The target was the Stage 0 sporulation protein A homolog from the Terrabacteria group, possibly a single domain of it.

Target sequence: MEPVRVLVADDEAGLRQLVRLYLEKEGMIVGEAATGRQTLERLHQDKYDLLILDLMMPDGDGWTVCREVRREMDLPIIMLTARGEEMDRLLGFELGADDYVTKPFSPRELVARVKALLRRARNERARGNGYSFPA

Starting binder sequence: PKTLRELKIDYYVKEYIKGSRAKKRFKREFKASGSDDLEFYERVVKALDDRMEAAARLYKEVLAEPDQ

The two are predicted to dock like this:
């Protein structure tokens, strides 16, 4: 079975490294992006199963990426947000992210949410395509 | 190279400092704005205090982990 590929988009290298190491411990392949442009480039160059996306990247890059991905791809997104940034949370609901995680988070919590979302997305594909299975 | 323990500590400490700086900035900007919306002020301050408390709790949890 092909390993799961996760893209981590966040402008903080230390946080990206921490998240990557925890995801790799679970057998996942991890790509990294520091900007919205790099995120979109990575998504066009390689196939990913999930995007972890920091809404706090400068110049609204996180919102731009989310909008573009929703228009063009059926890719699960976990958004990272910060307490005290109420406007970002409200706008995130409008963009239809699949899950939200508030900074600071424990890496174990984030990994658990990644696994849960991947499991849900897999089940939804099976139901959507596999309704003929009840036979 | 940093260990996973060191990376977690760095992240939680950084998040605490960000919260502290954001709280200071917000209080200054609110005073300068002349606003009297005290309900909004208290809500934002509480959110920033909760951010700092969460960072402090996660930091203490890392310190309590067995050193591996």
């Amino acid at each position: 079975m092909e390993p799961v590929r996760v893209l981590v988009a966040d402008d903080e290298a230390g946080l990206r490294q921490l998240v990557r190491l925890y995801l790799e411990k679970e057998g996942m392949i991890v790509g990294e992006a520091a900007t919205g442009r790099q995120t979109l480039e990575r998504l066009h160059q390689d196939k990913y199963d999930l995007l972890i996306l920091d809404l706090m990247m400068p110049d609204g890059d996180g919102w731009t990426v989310c909008r573009e991905v929703r228009r063009e791809m059926d890719l699960p997104i976990i958004m990272l947000t910060a307490r005290g940034e109420e406007m970002d949370r409200l706008l995130g609901f409008e963009l239809g992210a699949d899950d939200y995680v508030t900074k600071p988070f424990s890496p174990r919590e984030l990994v658990a949410r990644v696994k849960a979302l991947l499991r849900r997305a897999r089940n939804e594909r099976a139901r959507g395509n596999g309704y003929s299975f009840p036979a | 190279p940093k260990t996973l323990r060191e990376l977690k500590i760095d992240y939680y400490v950084k998040e605490y400092i960000k919260g502290s700086r954001a709280k200071k900035r917000f209080k200054r900007e609110f005073k300068a704005s002349g606003s009297d919306d005290l309900e909004f002020y208290e809500r934002v301050v509480k959110a920033l205090d909760d951010r700092m408390e969460a960072a402090a709790r996660l930091y203490k949890e890392v310190l309590a982990e067995p050193d591996q």

All structures and outcomes described here were computed, and none was confirmed by experiment.

Taken as a whole, the K8L+Y11F+F40K variant was predicted to bind more tightly than the starting design. Binder L8 still lay against target L18 and P107, though it gave up the lysine's hydrogen bond to Y22. F11 kept the tyrosine's place among target L15, L18, P104 and F105, a nonpolar patch suited to a plain aromatic ring. The hydrogen bond to the F105 backbone passed from binder position 11 to neighboring Y12, which also met P104, while binder E15 reached target K103. Position 40 made no lasting contact before or after. No swap could be credited individually, and all three were carried forward.

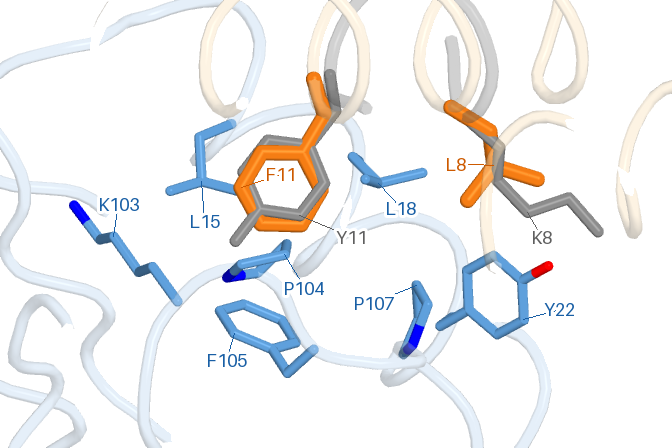
Y11F and K8L near target L15, L18, Y22, P104, F105 and P107, with old side chains in gray, new ones in orange and target residues in blue. The close-ups each come from a single predicted structure, whose polar contacts are dashed; the text follows the consensus of the predictions, so the two can differ.

E42R+L58Y in the binder was expected to raise affinity greatly. On the second helix, L58 had rested on target P104 and F105, and the larger tyrosine extended that coverage to S106. Position 42 stayed clear of the target, and a salt bridge from binder E65 to target R108 disappeared. Broader coverage of the loop was a plausible source of the gain, although the swaps were not separated. Both were kept.

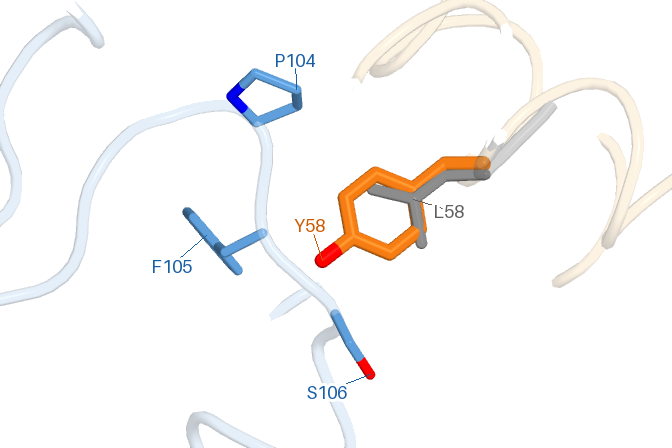
L58Y beside target P104, F105 and S106.

With F11Y+A47S+A55V, the modelled interaction was severely undermined. Binder F11 had sat in the nonpolar patch, while A47 only grazed target R83 and G84, and A55 grazed P104. The variant could not be placed reliably on the target, so there were no new contacts to interpret. A returning hydroxyl or crowding at the former alanines might have been responsible. The swaps were discarded.

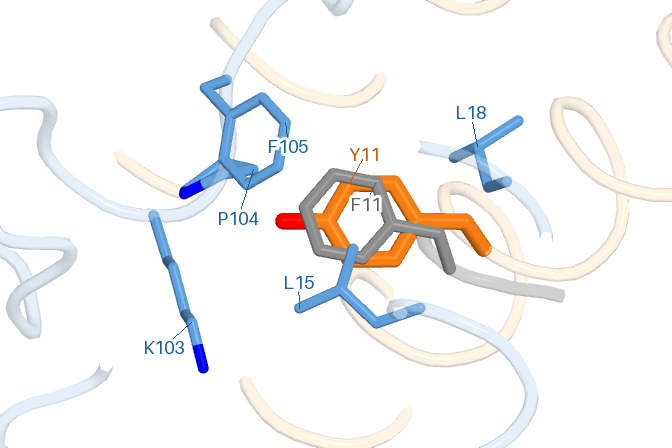
F11Y among target L15, L18, K103, P104 and F105.

The V44I swap enhanced predicted affinity. The binder's valine had made no consistent contact, whereas isoleucine, one carbon larger, lay against target G84, E85 and D88. Neighboring binder R43 also formed a salt bridge with D88. The added reach probably helped this end of the second helix settle on the target, and I44 joined the best design so far.

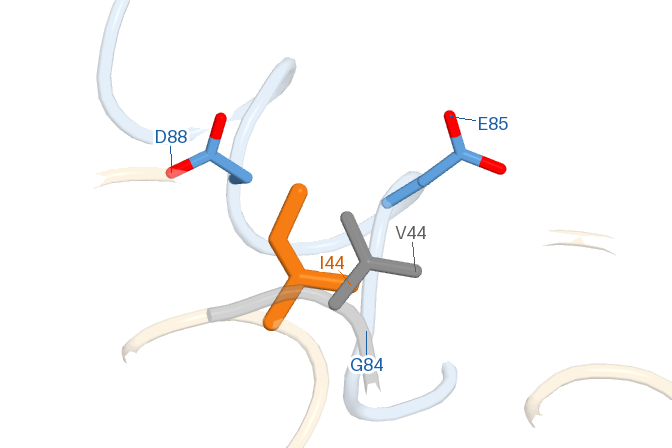
V44I next to target G84, E85 and D88.

Had E15Y gone ahead, the best design so far would have remained much the stronger predicted binder, so the glutamate stayed. Like glutamate, tyrosine leaned on target K103 and P104, and it added a hydrogen bond to target E12. Farther away, binder I44 lost touch with D88. These changes did not readily explain so large a drop, but they showed that an extra hydrogen bond need not improve a design.

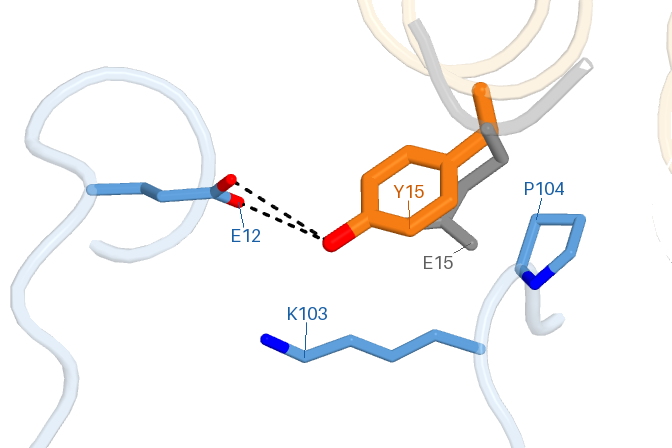
E15Y with target E12, K103 and P104.

As for L7K+A47S+R51H, the combination sharply weakened predicted affinity and was dropped. Binder L7 had covered target Q17 and L18, but lysine touched L21 instead. S47 only brushed R83, on which the alanine had by then been resting. H51 kept the arginine's contact with R83 and added K103 and P104, including a hydrogen bond to the K103 backbone. Binder K14 gained a salt bridge to target E12, and I44 lost D88. Putting a charge beside nonpolar L18 may have outweighed the gains, though the blame could not be assigned.

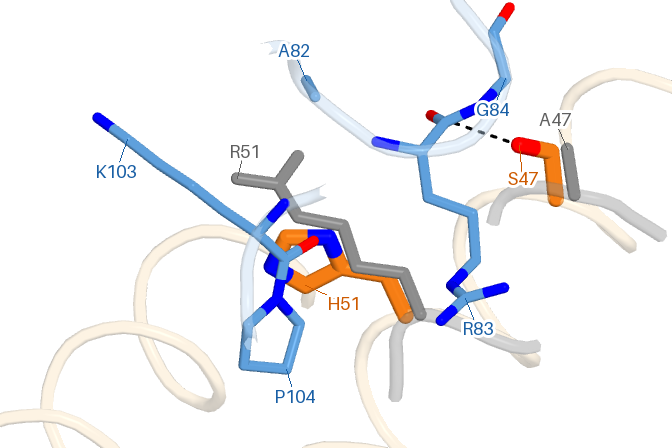
R51H and A47S near target A82, R83, G84, K103 and P104.

The R43I+D50I+Y58N variant, taken as a whole, was predicted to bind far less tightly than the best design so far. It removed the binder arginine that paired with target D88, the aspartate that lay against R83, and the ring covering P104, F105 and S106. No trustworthy bound arrangement emerged. Any of these losses along the second helix could have mattered, and none of the swaps was retained.

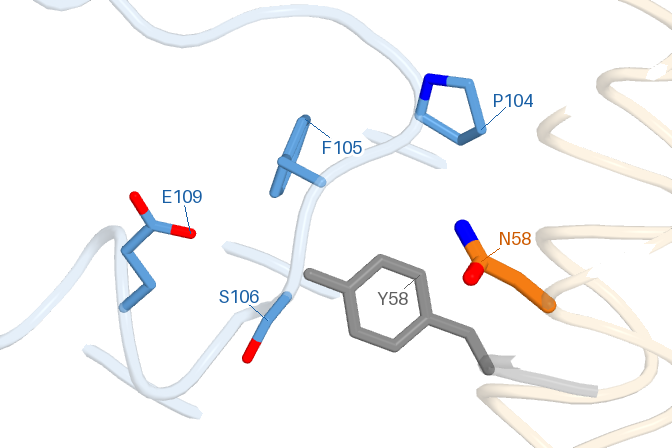
Y58N near target P104, F105, S106 and E109.

E15D+D50E in the binder was expected to lower affinity steeply, and the pair was rejected. Both swaps preserved charge and changed only length. The shorter D15 still touched target K103 and P104, the longer E50 largely slipped off R83, and binder I44 lost D88. Chemically conservative swaps could thus be costly, although the contacts did not reveal which of these was to blame.

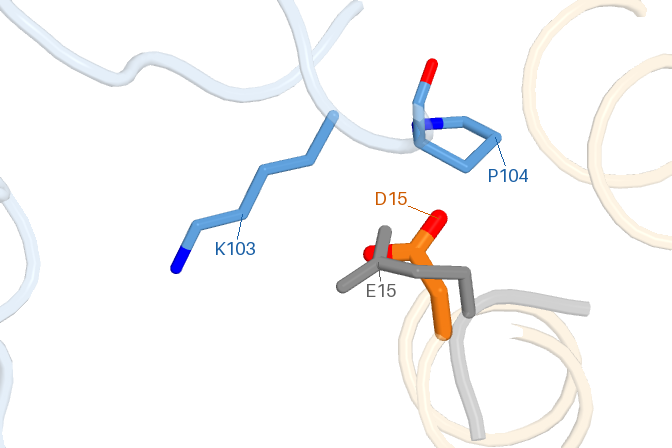
E15D beside target K103 and P104.

With L7M, the modelled interaction was essentially undisturbed. Methionine preserved the leucine's contacts with target Q17 and L18 and also reached L21, while binder L4 let go of L21. One nonpolar side chain seemed simply to take over from another. Binder I44 lost D88 here too, which suggested that this loss alone did not account for the earlier large drops. With no clear gain, L7 stayed.

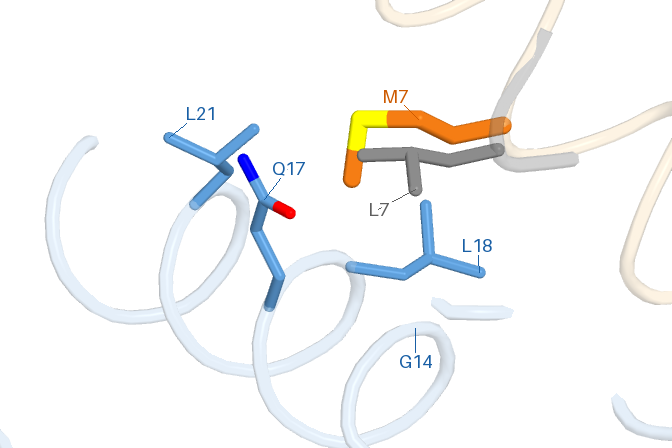
L7M among target G14, Q17, L18 and L21.

The E15V swap markedly reduced predicted affinity and was not adopted. Valine stayed on target P104 but no longer reached K103, and binder R43 and I44 both parted from target D88. Valine branches close to the backbone and is less comfortable in a helix than glutamate, so it may have disturbed how the binder sat, with effects reaching the second helix.

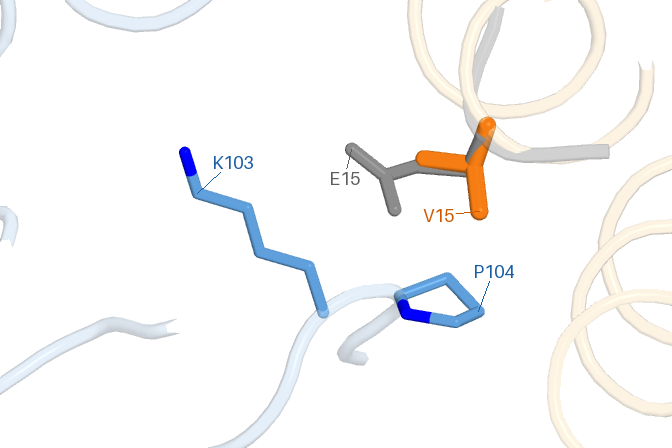
E15V next to target K103 and P104.

Had L4F been adopted, the best design so far would have remained by far the better predicted binder. Near the start of the first helix, L4 had nestled against target L21 and Y22. Phenylalanine kept L21 but traded Y22 for K25, and binder I44 lost D88. The rigid ring apparently could not fit against Y22 as leucine had, and the swap was set aside.

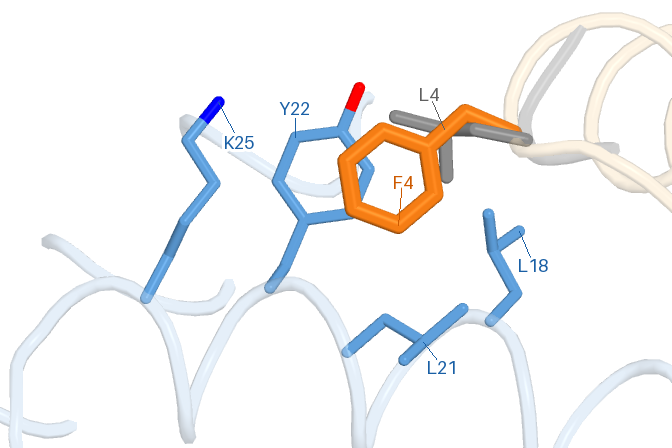
L4F near target L18, L21, Y22 and K25.

As for L4E, it improved predicted affinity. Glutamate kept the leucine's contacts with target L21 and Y22, and added a hydrogen bond to Y22 and a salt bridge with K25. This spot lay where the nonpolar patch met polar groups, which probably suited a side chain with a carbon stem for packing and a charged tip for pairing. E4 became part of the best design so far.

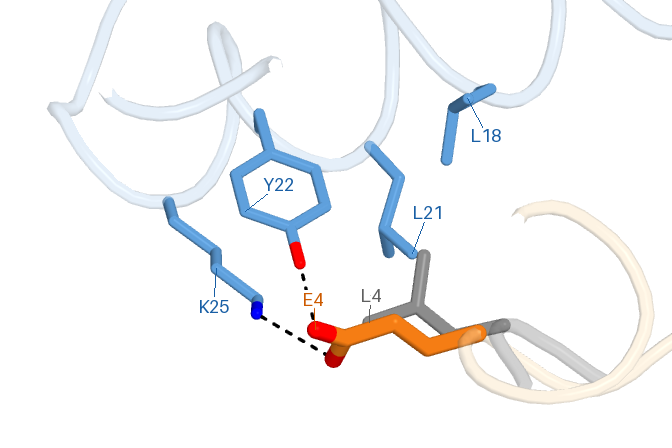
L4E near target L18, L21, Y22 and K25.

Taken together, F11V+E15Q+K18L gave a variant predicted to bind much less tightly than the best design so far. The small V11 held on to target L15 and L18 but fell short of P104 and F105. Binder Q15 formed a hydrogen bond to target E12, while the leucine replacing binder K18 forfeited the salt bridge to that residue. Binder K14 and A55 picked up contacts, but F26, I44 and L48 lost theirs with target E85, D88 and G84, respectively. The missing ring and salt bridge were both plausible causes, and the variant was abandoned.

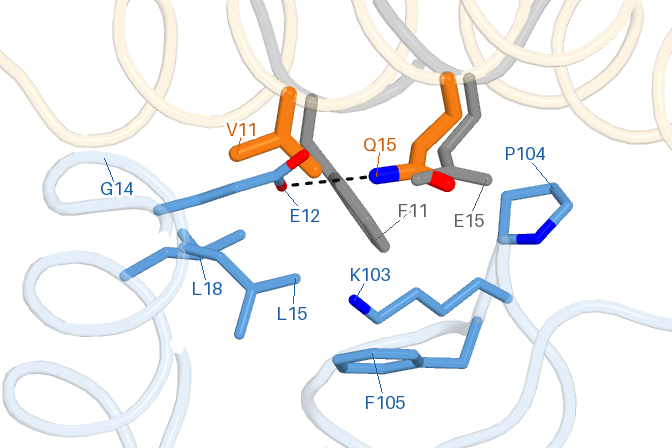
F11V and E15Q among target E12, L15, L18, K103, P104 and F105.

E15Q alone in the binder was expected to leave affinity about intact. Glutamine lay on target K103 and P104 as glutamate had, without holding a negative charge close to target E12. Relieving that apparent repulsion brought no clear benefit, so E15 stayed. The result also pointed toward F11V, K18L or both as the trouble in the previous variant.

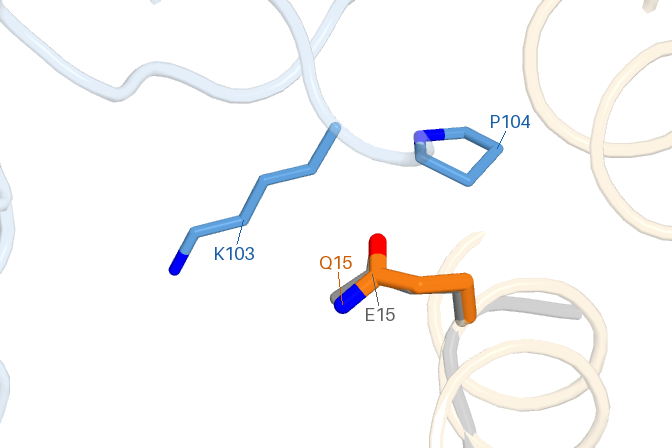
E15Q beside target K103 and P104.

With E4W+L8M+E29Y, the modelled interaction was badly undermined. Tryptophan only skimmed target L18, L21 and Y22, and lacked the glutamate's hydrogen bond and salt bridge. Binder M8 matched the leucine's contacts with L18 and P107. Y29 removed a like charge near target E85 but found no stable contact, while binder F26 lost E85 and I44 lost G84 and E85. Trouble with a ring at position 4 would echo L4F, though the other swaps could have contributed. None was carried forward.

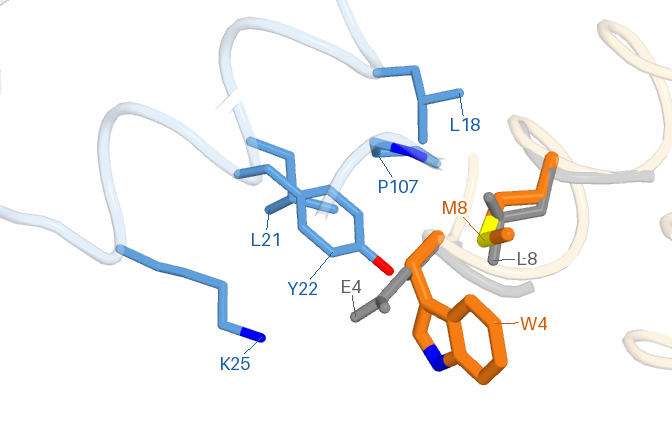
E4W and L8M near target L18, L21, Y22, K25 and P107.

The E15A swap was roughly neutral for predicted affinity, and it was not kept. Alanine touched target P104 but not K103. Meanwhile, binder R51 gained a hydrogen bond to the backbone of target R83, and D50 left that residue. Since alanine also gave up K103, losing that contact was unlikely to be the explanation for E15V. Glutamate, glutamine and alanine all favor helices more than valine, tyrosine or aspartate do, so helix stability or local shape offered a more consistent, though unproven, reading.

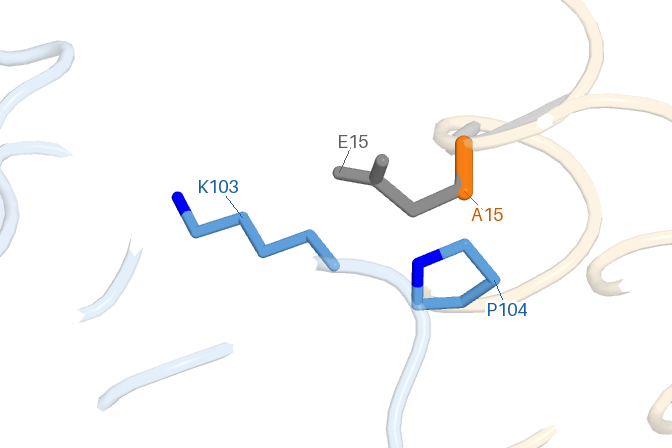
E15A next to target K103 and P104.

Had Y58K gone ahead, the best design so far would have remained the far stronger predicted binder, so the tyrosine stayed. Lysine still touched target P104 and F105 but lost S106. Elsewhere, binder K18 came close to the like charge of target K103, and D50 lost R83. A thin, charged chain was probably a poor substitute for a broad ring on this loop. Made alone, this swap gave the clearest evidence that position 58 mattered.

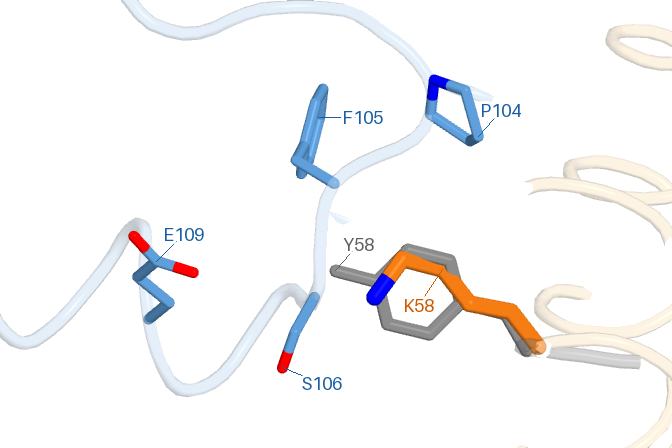
Y58K near target P104, F105, S106 and E109.

The best design overall carried L4E+K8L+Y11F+F40K+E42R+V44I+L58Y. It was predicted to bind far more tightly than the starting design, and its interface was modelled with confidence.

Final binder sequence: PKTERELLIDFYVKEYIKGSRAKKRFKREFKASGSDDLEKYRRIVKALDDRMEAAARYYKEVLAEPDQ

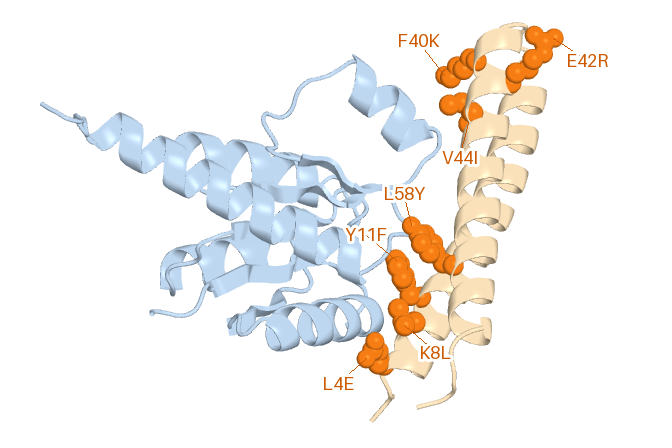
The whole final complex, with the target in pale blue, the binder in pale orange and side chains that differ from the start as orange spheres.

The predictions favored a binder that covered the nonpolar surface formed by target L15, L18, P104, F105 and P107. The first helix did so with phenylalanine at position 11 and leucine at 8, although both arrived in a combined variant, and with leucine or methionine at 7. Binder Y12 supplied a hydrogen bond to the F105 backbone. On the second helix, the preferred residues were tyrosine at 58, spanning target P104 to S106, and isoleucine at 44, reaching G84, E85 and D88.

Around that core, the favored design paired opposite charges: binder E4 with target K25, binder K18 with target E12, and binder R43 with target D88. Only the first pairing was tested by a single swap of the binder residue. Binder position 15 accepted glutamate, glutamine or alanine, so it did not appear to need a charge.

The predictions argued against aromatic rings at binder position 4, valine or tyrosine at 15, and lysine at 58. Less certainly, because the swaps came in groups, they disfavored a charge at 7, a smaller side chain at 11 or 58, and changes to the residues at 47 and 50 that faced target R83.